The site on this target, NADH dehydrogenase [ubiquinone] 1 alpha subcomplex assembly factor 3 from Rhodobacterales, poses a mixed chemical problem. Greasy side chains on its strands and helices lie among glutamates and arginines, so a binder has to cover nonpolar surface without stranding charges away from water. The binder here is a 121-residue nanobody. Every structure and every effect on binding below comes from computation, not from an experiment.

Target sequence: MEINEVSFNGQPPVDSYGPGFFRVSNIIHKGALFLTLKGSIDWTGLDDLAAIIENKDDYDVVFIGMGKEISPLPKAISNRLEKAGVPFEVMNSPSACRTYNVLLSEERRVGLAVLPI

Starting nanobody: DVQLQESGGGSVQAGGSLTLSCTASGLTSNFYRLGWYRQAPGKERELIATIFPRGTTLYKDSVQGRFIITRDNTGDNTKSTVTLQMNRLKPEDTAVYYCNTFDMLYGEHTWGQGTRVTVSS

Folding the sequences together gives this model.
Amino acid sequence: MEINEVSFNGQPPVDSYGPGFFRVSNIIHKGALFLTLKGSIDWTGLDDLAAIIENKDDYDVVFIGMGKEISPLPKAISNRLEKAGVPFEVMNSPSACRTYNVLLSEERRVGLAVLPI
Amino acid sequence: DVQLQESGGGSVQAGGSLTLSCTASGLTSNFYRLGWYRQAPGKERELIATIFPRGTTLYKDSVQGRFIITRDNTGDNTKSTVTLQMNRLKPEDTAVYYCNTFDMLYGEHTWGQGTRVTVSS
Repeated sequence: MEINEVSFNGQPPVDSYGPGFFRVSNIIHKGALFLTLKGSIDWTGLDDLAAIIENKDDYDVVFIGMGKEISPLPKAISNRLEKAGVPFEVMNSPSACRTYNVLLSEERRVGLAVLPI
Repeated sequence: DVQLQESGGGSVQAGGSLTLSCTASGLTSNFYRLGWYRQAPGKERELIATIFPRGTTLYKDSVQGRFIITRDNTGDNTKSTVTLQMNRLKPEDTAVYYCNTFDMLYGEHTWGQGTRVTVSS
């Protein structure tokens, strides 16, 4: 059976997004979204760093999308992630989704934690 | 426009080492992922090593622990040099290796011309 290049080991890509939502596996997820090899999790956003930290062994990097515009991650948050040994990269949410899909299609272990646009 | 200048490559016996180098110029921001892809005959091009703006590195499993990617930026951020140190080379590493930049803001790849690496048993 062929594996779709935008799907790897059952981990879904982001199909599309718009104001306030992400589509994953043809299901609309309102609000923030957290994806790992374990699937999609409704994630309340940057107030829930525990979810990102607890799942750090499921990815070699997590892409953090800060919403519509490029915005730095607050220093307190980046310090907590760094102290916990979480490998992360920060960008706006459209770029995060794109980068996640590209690396997923290249069979890399990646996570996605995105705020809605 | 981003321009890539590749160097390195060649033939080596199994167990040997090679270093590939690539200078990317014309960078307009700090949001470029740099890396190396390779393509063996009859295969699709595959990502083998990449380095992100924060310094996070990713490797294909088959090269993890043998290959080391590093990047060195100029002070004005218009150039970067990305280097791939390839150690304990195996015949299955034989391929054409392509330097790549990925503009993470716009989703655009820029590719080098390709550098042949041949590993003989």

Numbering is sequential along each chain, with no antibody scheme applied. Residues belong to the nanobody unless identified as the target's.

## Variant 1: F52K+G107Q

With F52K+G107Q, predicted binding is greatly diminished relative to the start. F52, in CDR2, rests against target F63, E89 and L103, while G107, in CDR3, only grazes target R98. The variant has no reliable bound structure. Putting a charge into a largely nonpolar patch is a likely cause, though the two replacements are not separated here.

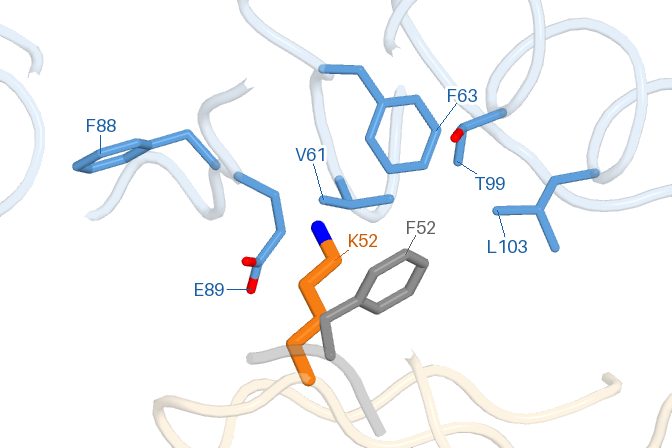
F52K overlaid on the earlier pose, with the old side chain gray, the new one orange, and target F63, E89 and L103 among the residues in blue. Throughout, dashed lines are the polar contacts of just the one model drawn; some don't hold up in repeat predictions, and the text doesn't count them.

## Variant 2: F52N

For F52N alone, the computed verdict is a large loss. The model can no longer place the nanobody with confidence. Asparagine is neutral, so charge is not needed to spoil this position: a small polar group probably cannot stand in for the ring against target F63 and L103.

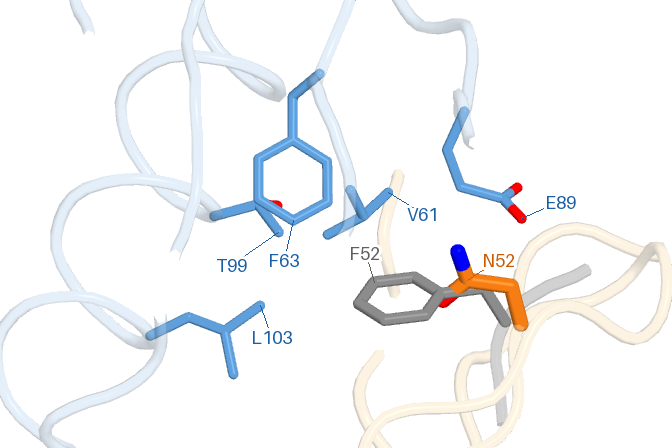
F52N overlaid on the earlier pose, near target V61, F63, E89 and L103.

## Variant 3: R54T+L105P

The modeled complex suggests that R54T+L105P loosens binding versus the running best, which is still the start. R54, in CDR2, forms a salt bridge with target E82, hydrogen-bonds to the backbone of target F88, and lies along target F88 and E89. Threonine reaches only target E89. In CDR3, proline gives up the leucine's contact with target I70 but adds a backbone hydrogen bond to target S95. Either replacement could carry the cost.

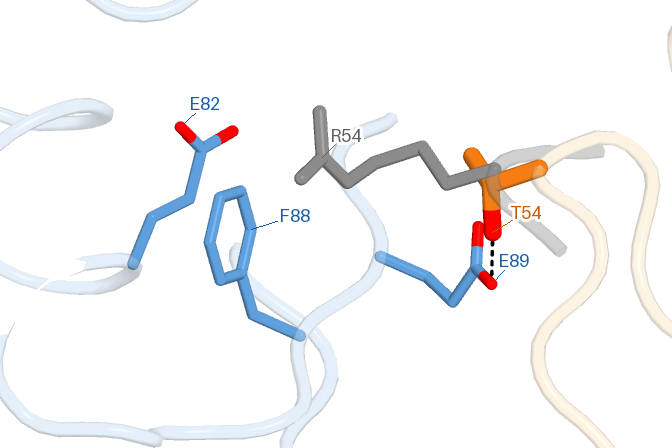
R54T beside target E82, F88 and E89.

## Variant 4: Y106N

As far as predicted binding goes, Y106N is beneficial, and it becomes the running best. Tyrosine and asparagine at this CDR3 position both merely brush target R98, so the local contacts do not explain the gain. Elsewhere, R33 in CDR1 comes to rest on target L103, which suggests an indirect effect on how the loops sit.

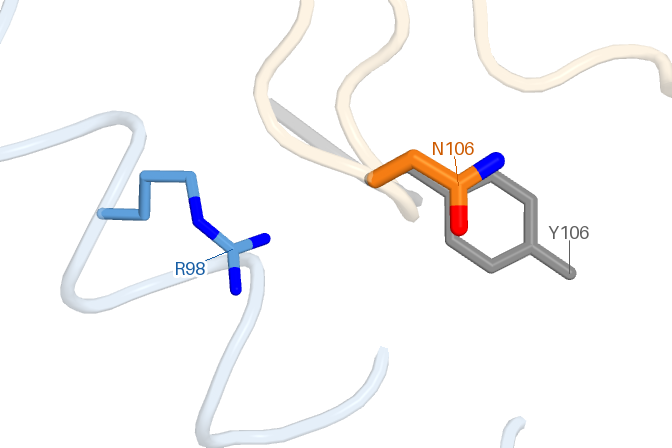
Y106N beside target R98.

## Variant 5: F52S+R54F

With F52S+R54F, modeled binding is sharply diminished. No dependable pose emerges. Serine removes the ring that covers target F63 and L103, and phenylalanine cannot pair with target E82. An aromatic ring two positions along apparently offers no compensation.

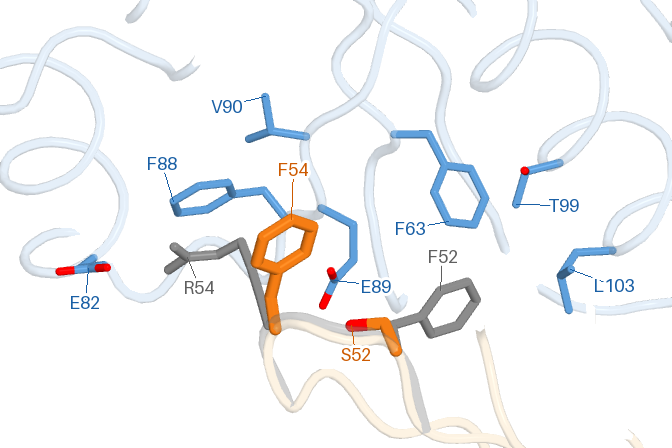
F52S+R54F overlaid on the earlier pose, with target F63, E82, F88, E89 and L103.

## Variant 6: R54K+G107A

The computed verdict on R54K+G107A is a large loss. Lysine keeps the salt bridge to target E82 and the packing on target F88 and E89, but drops the hydrogen bond to the target F88 backbone. Alanine presses on target R98, while M104 loses its backbone bond to that residue and R33 leaves target L103. Positive charge may be only part of what arginine supplies, although the alanine could share the blame.

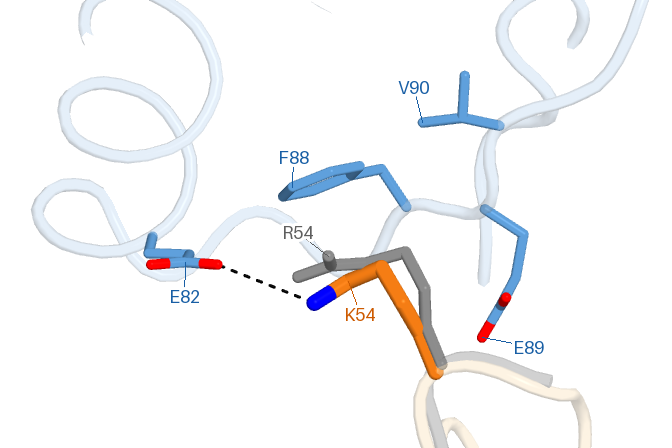
R54K with target E82, F88, E89 and V90.

## Variant 7: R54I

The model suggests that R54I greatly loosens binding versus the running best. Isoleucine retains packing and a backbone hydrogen bond with target E89, but engages neither target E82 nor F88. F31 also loses target M91, and R33 loses target L103. This single replacement isolates position 54, and implies that hydrophobic bulk cannot substitute for arginine's reach and polar tip.

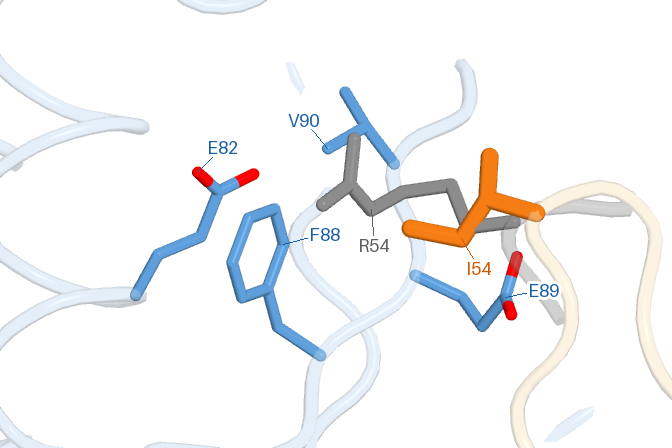
R54I with target E82, F88, E89 and V90.

## Variant 8: F52K+R54Y

For predicted binding, F52K+R54Y is highly detrimental. The complex is too uncertain to read new contacts from. Plausibly, lysine is a poor neighbor for target F63 and L103, and tyrosine lacks the charge to answer target E82.

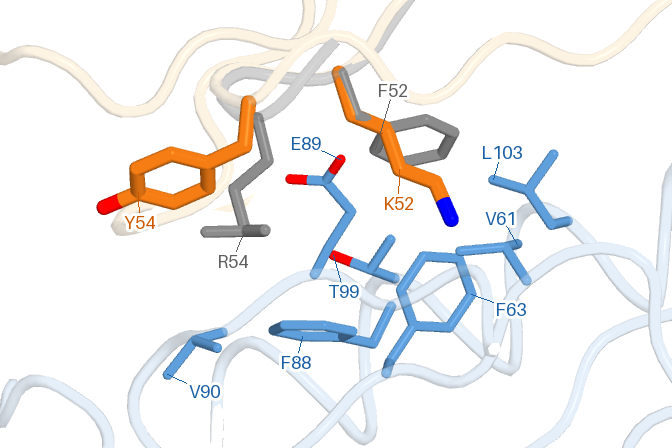
F52K+R54Y overlaid on the earlier pose, with target F63, F88, E89 and L103.

## Variant 9: F52N+M104I

With F52N+M104I, expected binding is greatly diminished. In the running best, M104 in CDR3 lies against target M91, and its backbone hydrogen-bonds to target S95 and R98. The variant finds no convincing pose, but F52N has that effect alone, so little can be learned about isoleucine.

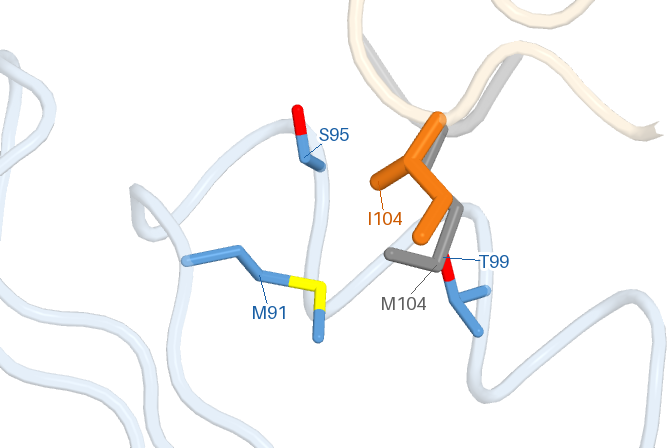
M104I overlaid on the earlier pose, near target M91, S95 and T99.

## Variant 10: R54I+G107Y

For R54I+G107Y, the predicted verdict is a large loss. R54I already forfeits the links to target E82 and F88, and now the pose itself becomes uncertain. A bulky ring in place of glycine beside target R98 may add strain.

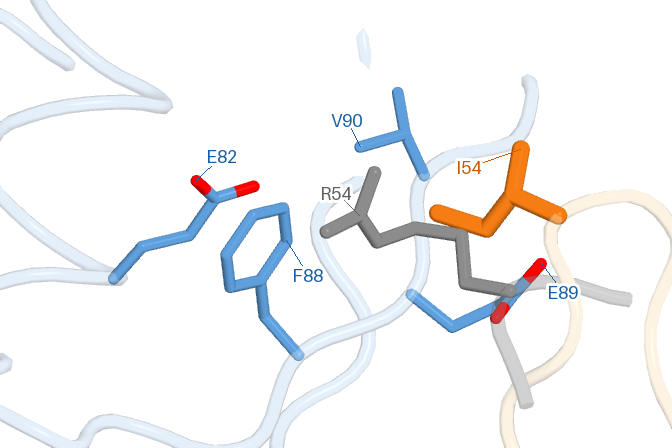
R54I near target E82, F88, E89 and V90.

## Variant 11: R54Q+F102W

The modeled complex suggests that R54Q+F102W loosens binding. Glutamine stays on target E89 and finds the backbone of target V90, but lets go of target E82 and F88. In CDR3, tryptophan keeps the phenylalanine's contacts with target R98 and V102 and adds target T99, while R33 and L58 both lose target L103. The new contacts apparently fall short of repaying the lost ones.

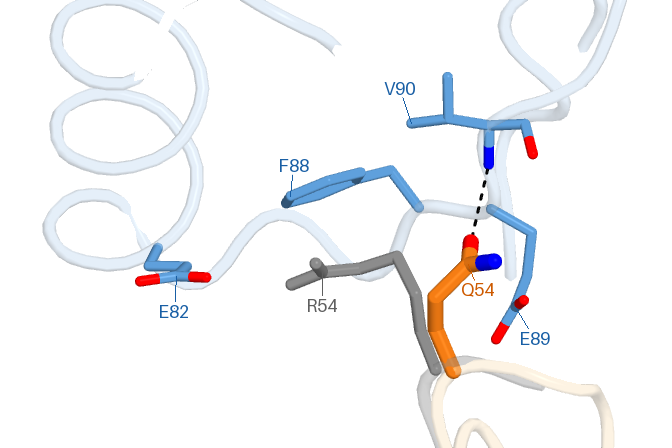
R54Q with target E82, F88, E89 and V90.

## Variant 12: F52Q+P53K

As far as computed binding goes, F52Q+P53K is strongly detrimental. P53, in CDR2, only skims target E89 beforehand, and the variant cannot be placed reliably. Given the F52N result, another amide facing target F63 is the likelier culprit.

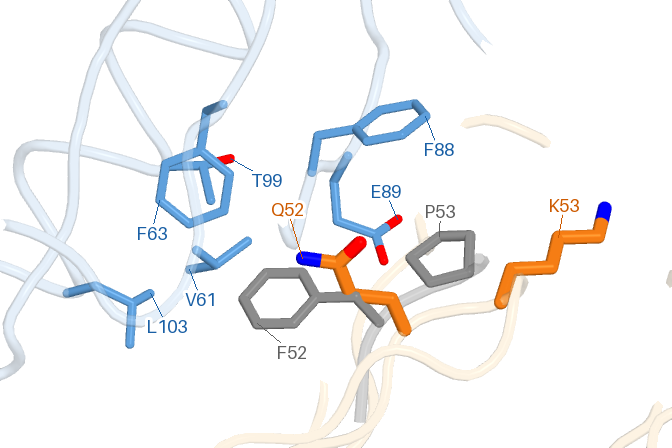
F52Q+P53K overlaid on the earlier pose, with target V61, F63, E89 and L103.

## Variant 13: F52Y+P53R

With F52Y+P53R, predicted binding is again greatly diminished. No trustworthy pose is found, even though tyrosine preserves the ring. Its hydroxyl may be unwelcome near target F63 and L103, but arginine in place of the rigid proline could also matter.

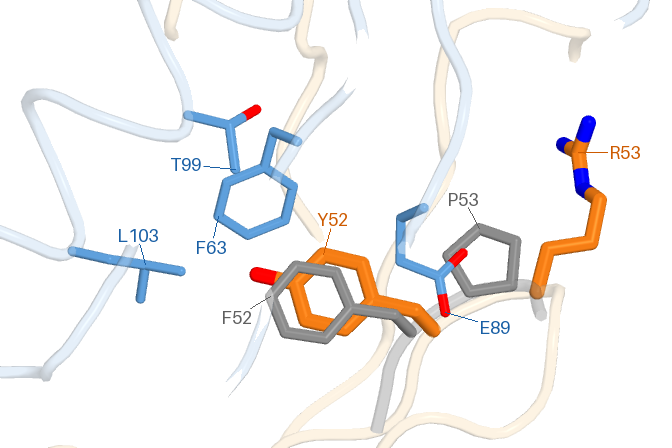
F52Y+P53R with target F63, E89, T99 and L103.

## Variant 14: P53K+F102Y

The computed verdict on P53K+F102Y is roughly neutral, so the Y106N design remains the running best. Lysine, like proline, hardly meets target E89, and tyrosine keeps target R98 but loses target V102. In CDR1, Y32 gains target M91 as F31 leaves target I70 and M91 and R33 leaves target L103. Framework K60 moves against the like-charged target R108. Tolerance of lysine at 53 here supports blaming F52Q in variant 12.

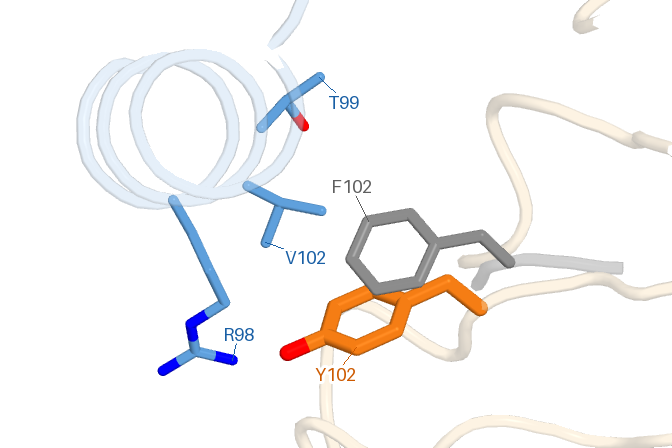
F102Y with target R98, T99 and V102.

## Variant 15: F52L+M104L

The modeled complex suggests that F52L+M104L tightens binding, and both replacements are carried forward. L52 holds on to target F63 and E89, trading target L103 for V61. L104 keeps the backbone bonds to target S95 and R98, while its packing shifts from target M91 to T99. P53 settles onto target E89, although F31 loses target I70 and M91 and T56 loses target V61. Neither leucine can claim the gain alone, but position 52 seems to need hydrocarbon more than aromaticity.

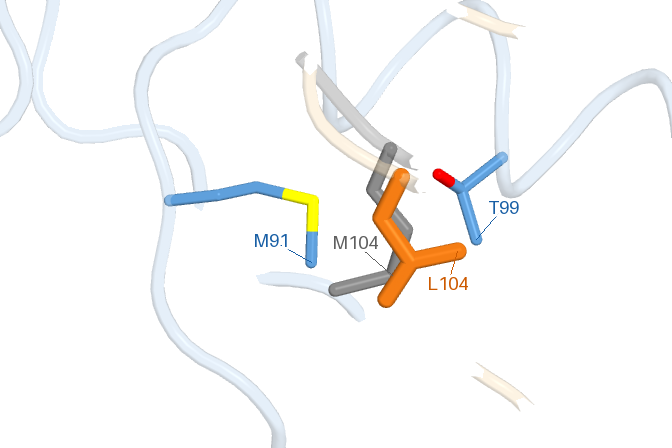
M104L with target M91 and T99.

## Variant 16: S29V+G107T

For predicted binding, S29V+G107T is highly detrimental. Position 29, in CDR1, makes no lasting target contact as either residue. Threonine leans on target R98, and the L104 backbone loses its hydrogen bond to that arginine. These modest changes do not account well for so large a drop.

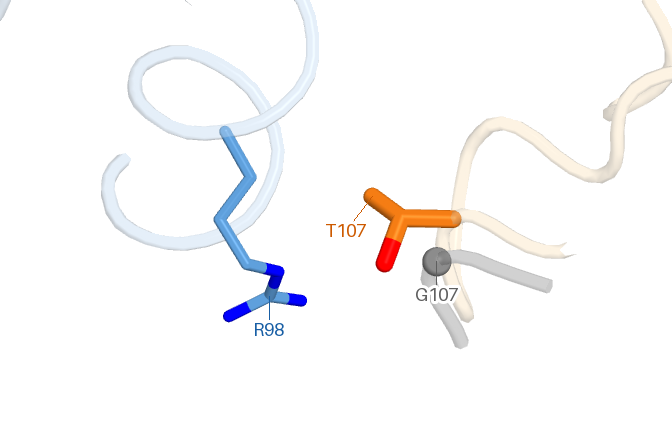
G107T beside target R98.

## Variant 17: R33A+G107T

With R33A+G107T, predicted binding is enhanced, giving a new running best. Alanine gives up R33's contact with target L103 and its salt bridge with target E106. T107 now hydrogen-bonds to target R98 as well as packing against it. The L104 backbone bond to target R98 gives way to one with target T99, framework L47 gains a backbone bond to target E106, and L58 leaves target L103.

G107T thus appears in both a large loss and a gain. Removing the long arginine may let the interface settle differently, but neither replacement is tested alone.

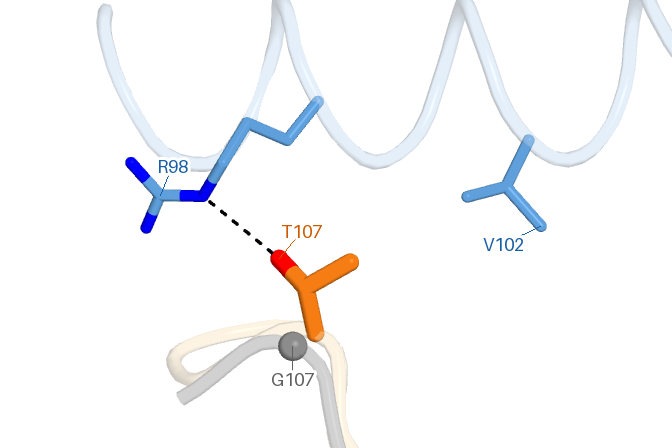
G107T with target R98 and V102.

## Variant 18: L52F+N106Y

For L52F+N106Y, which restores two starting residues, the computed verdict is a loss. Phenylalanine swaps target V61 back for L103, and position 106 has no stable contact either way. F31 regains target M91 and T56 engages target V61 and E89, but P53 slips off target E89 and L104 loses its bond to target T99. The result agrees with variants 4 and 15 without showing which reversion costs more.

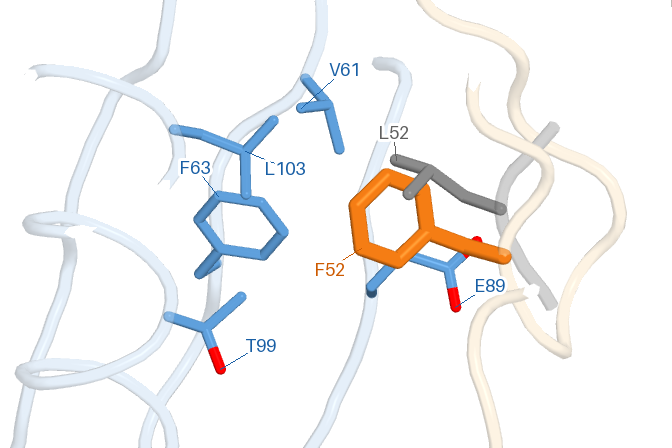
L52F with target V61, F63, E89 and L103.

## The final design and what the target favors

The overall best is variant 17, carrying R33A+F52L+M104L+Y106N+G107T. It is predicted to bind far better than the start, with a confidently modeled interface.

Final sequence: DVQLQESGGGSVQAGGSLTLSCTASGLTSNFYALGWYRQAPGKERELIATILPRGTTLYKDSVQGRFIITRDNTGDNTKSTVTLQMNRLKPEDTAVYYCNTFDLLNTEHTWGQGTRVTVSS

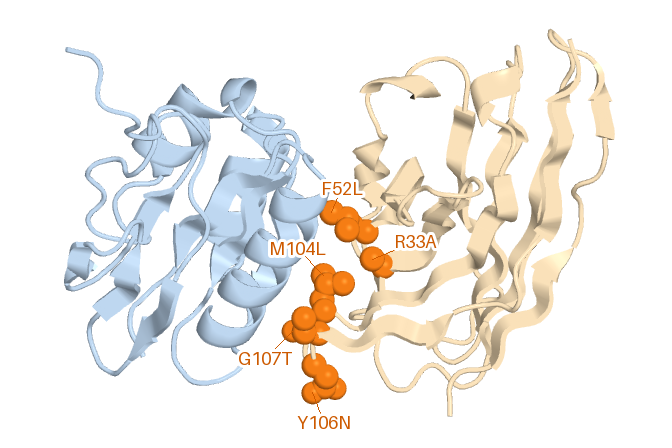
The whole final complex, with the target pale blue, the nanobody pale orange, and side chains that differ from the start as orange spheres.

The predictions favor two anchors in CDR2. Position 52 needs a nonpolar side chain against target F63, with leucine in the best design; every variant with a polar or charged residue there fares far worse. Position 54 favors arginine, which reaches both target E82 and the target F88 backbone. Every variant replacing it loses ground, including the one with lysine.

CDR3 grips the target helix bearing S95, R98 and T99, partly through backbone hydrogen bonds. The favored design sets hydrophobic F102, L104 and L105 against target V102, M91 and I70, respectively, and has asparagine rather than tyrosine at 106. Threonine at 107 offers target R98 a hydrogen bond, but is favored only alongside alanine at 33. For predicted affinity, avoid polarity at 52 and loss of the arginine at 54, and judge each salt bridge separately: the best design keeps the one to target E82 and does without the one to target E106.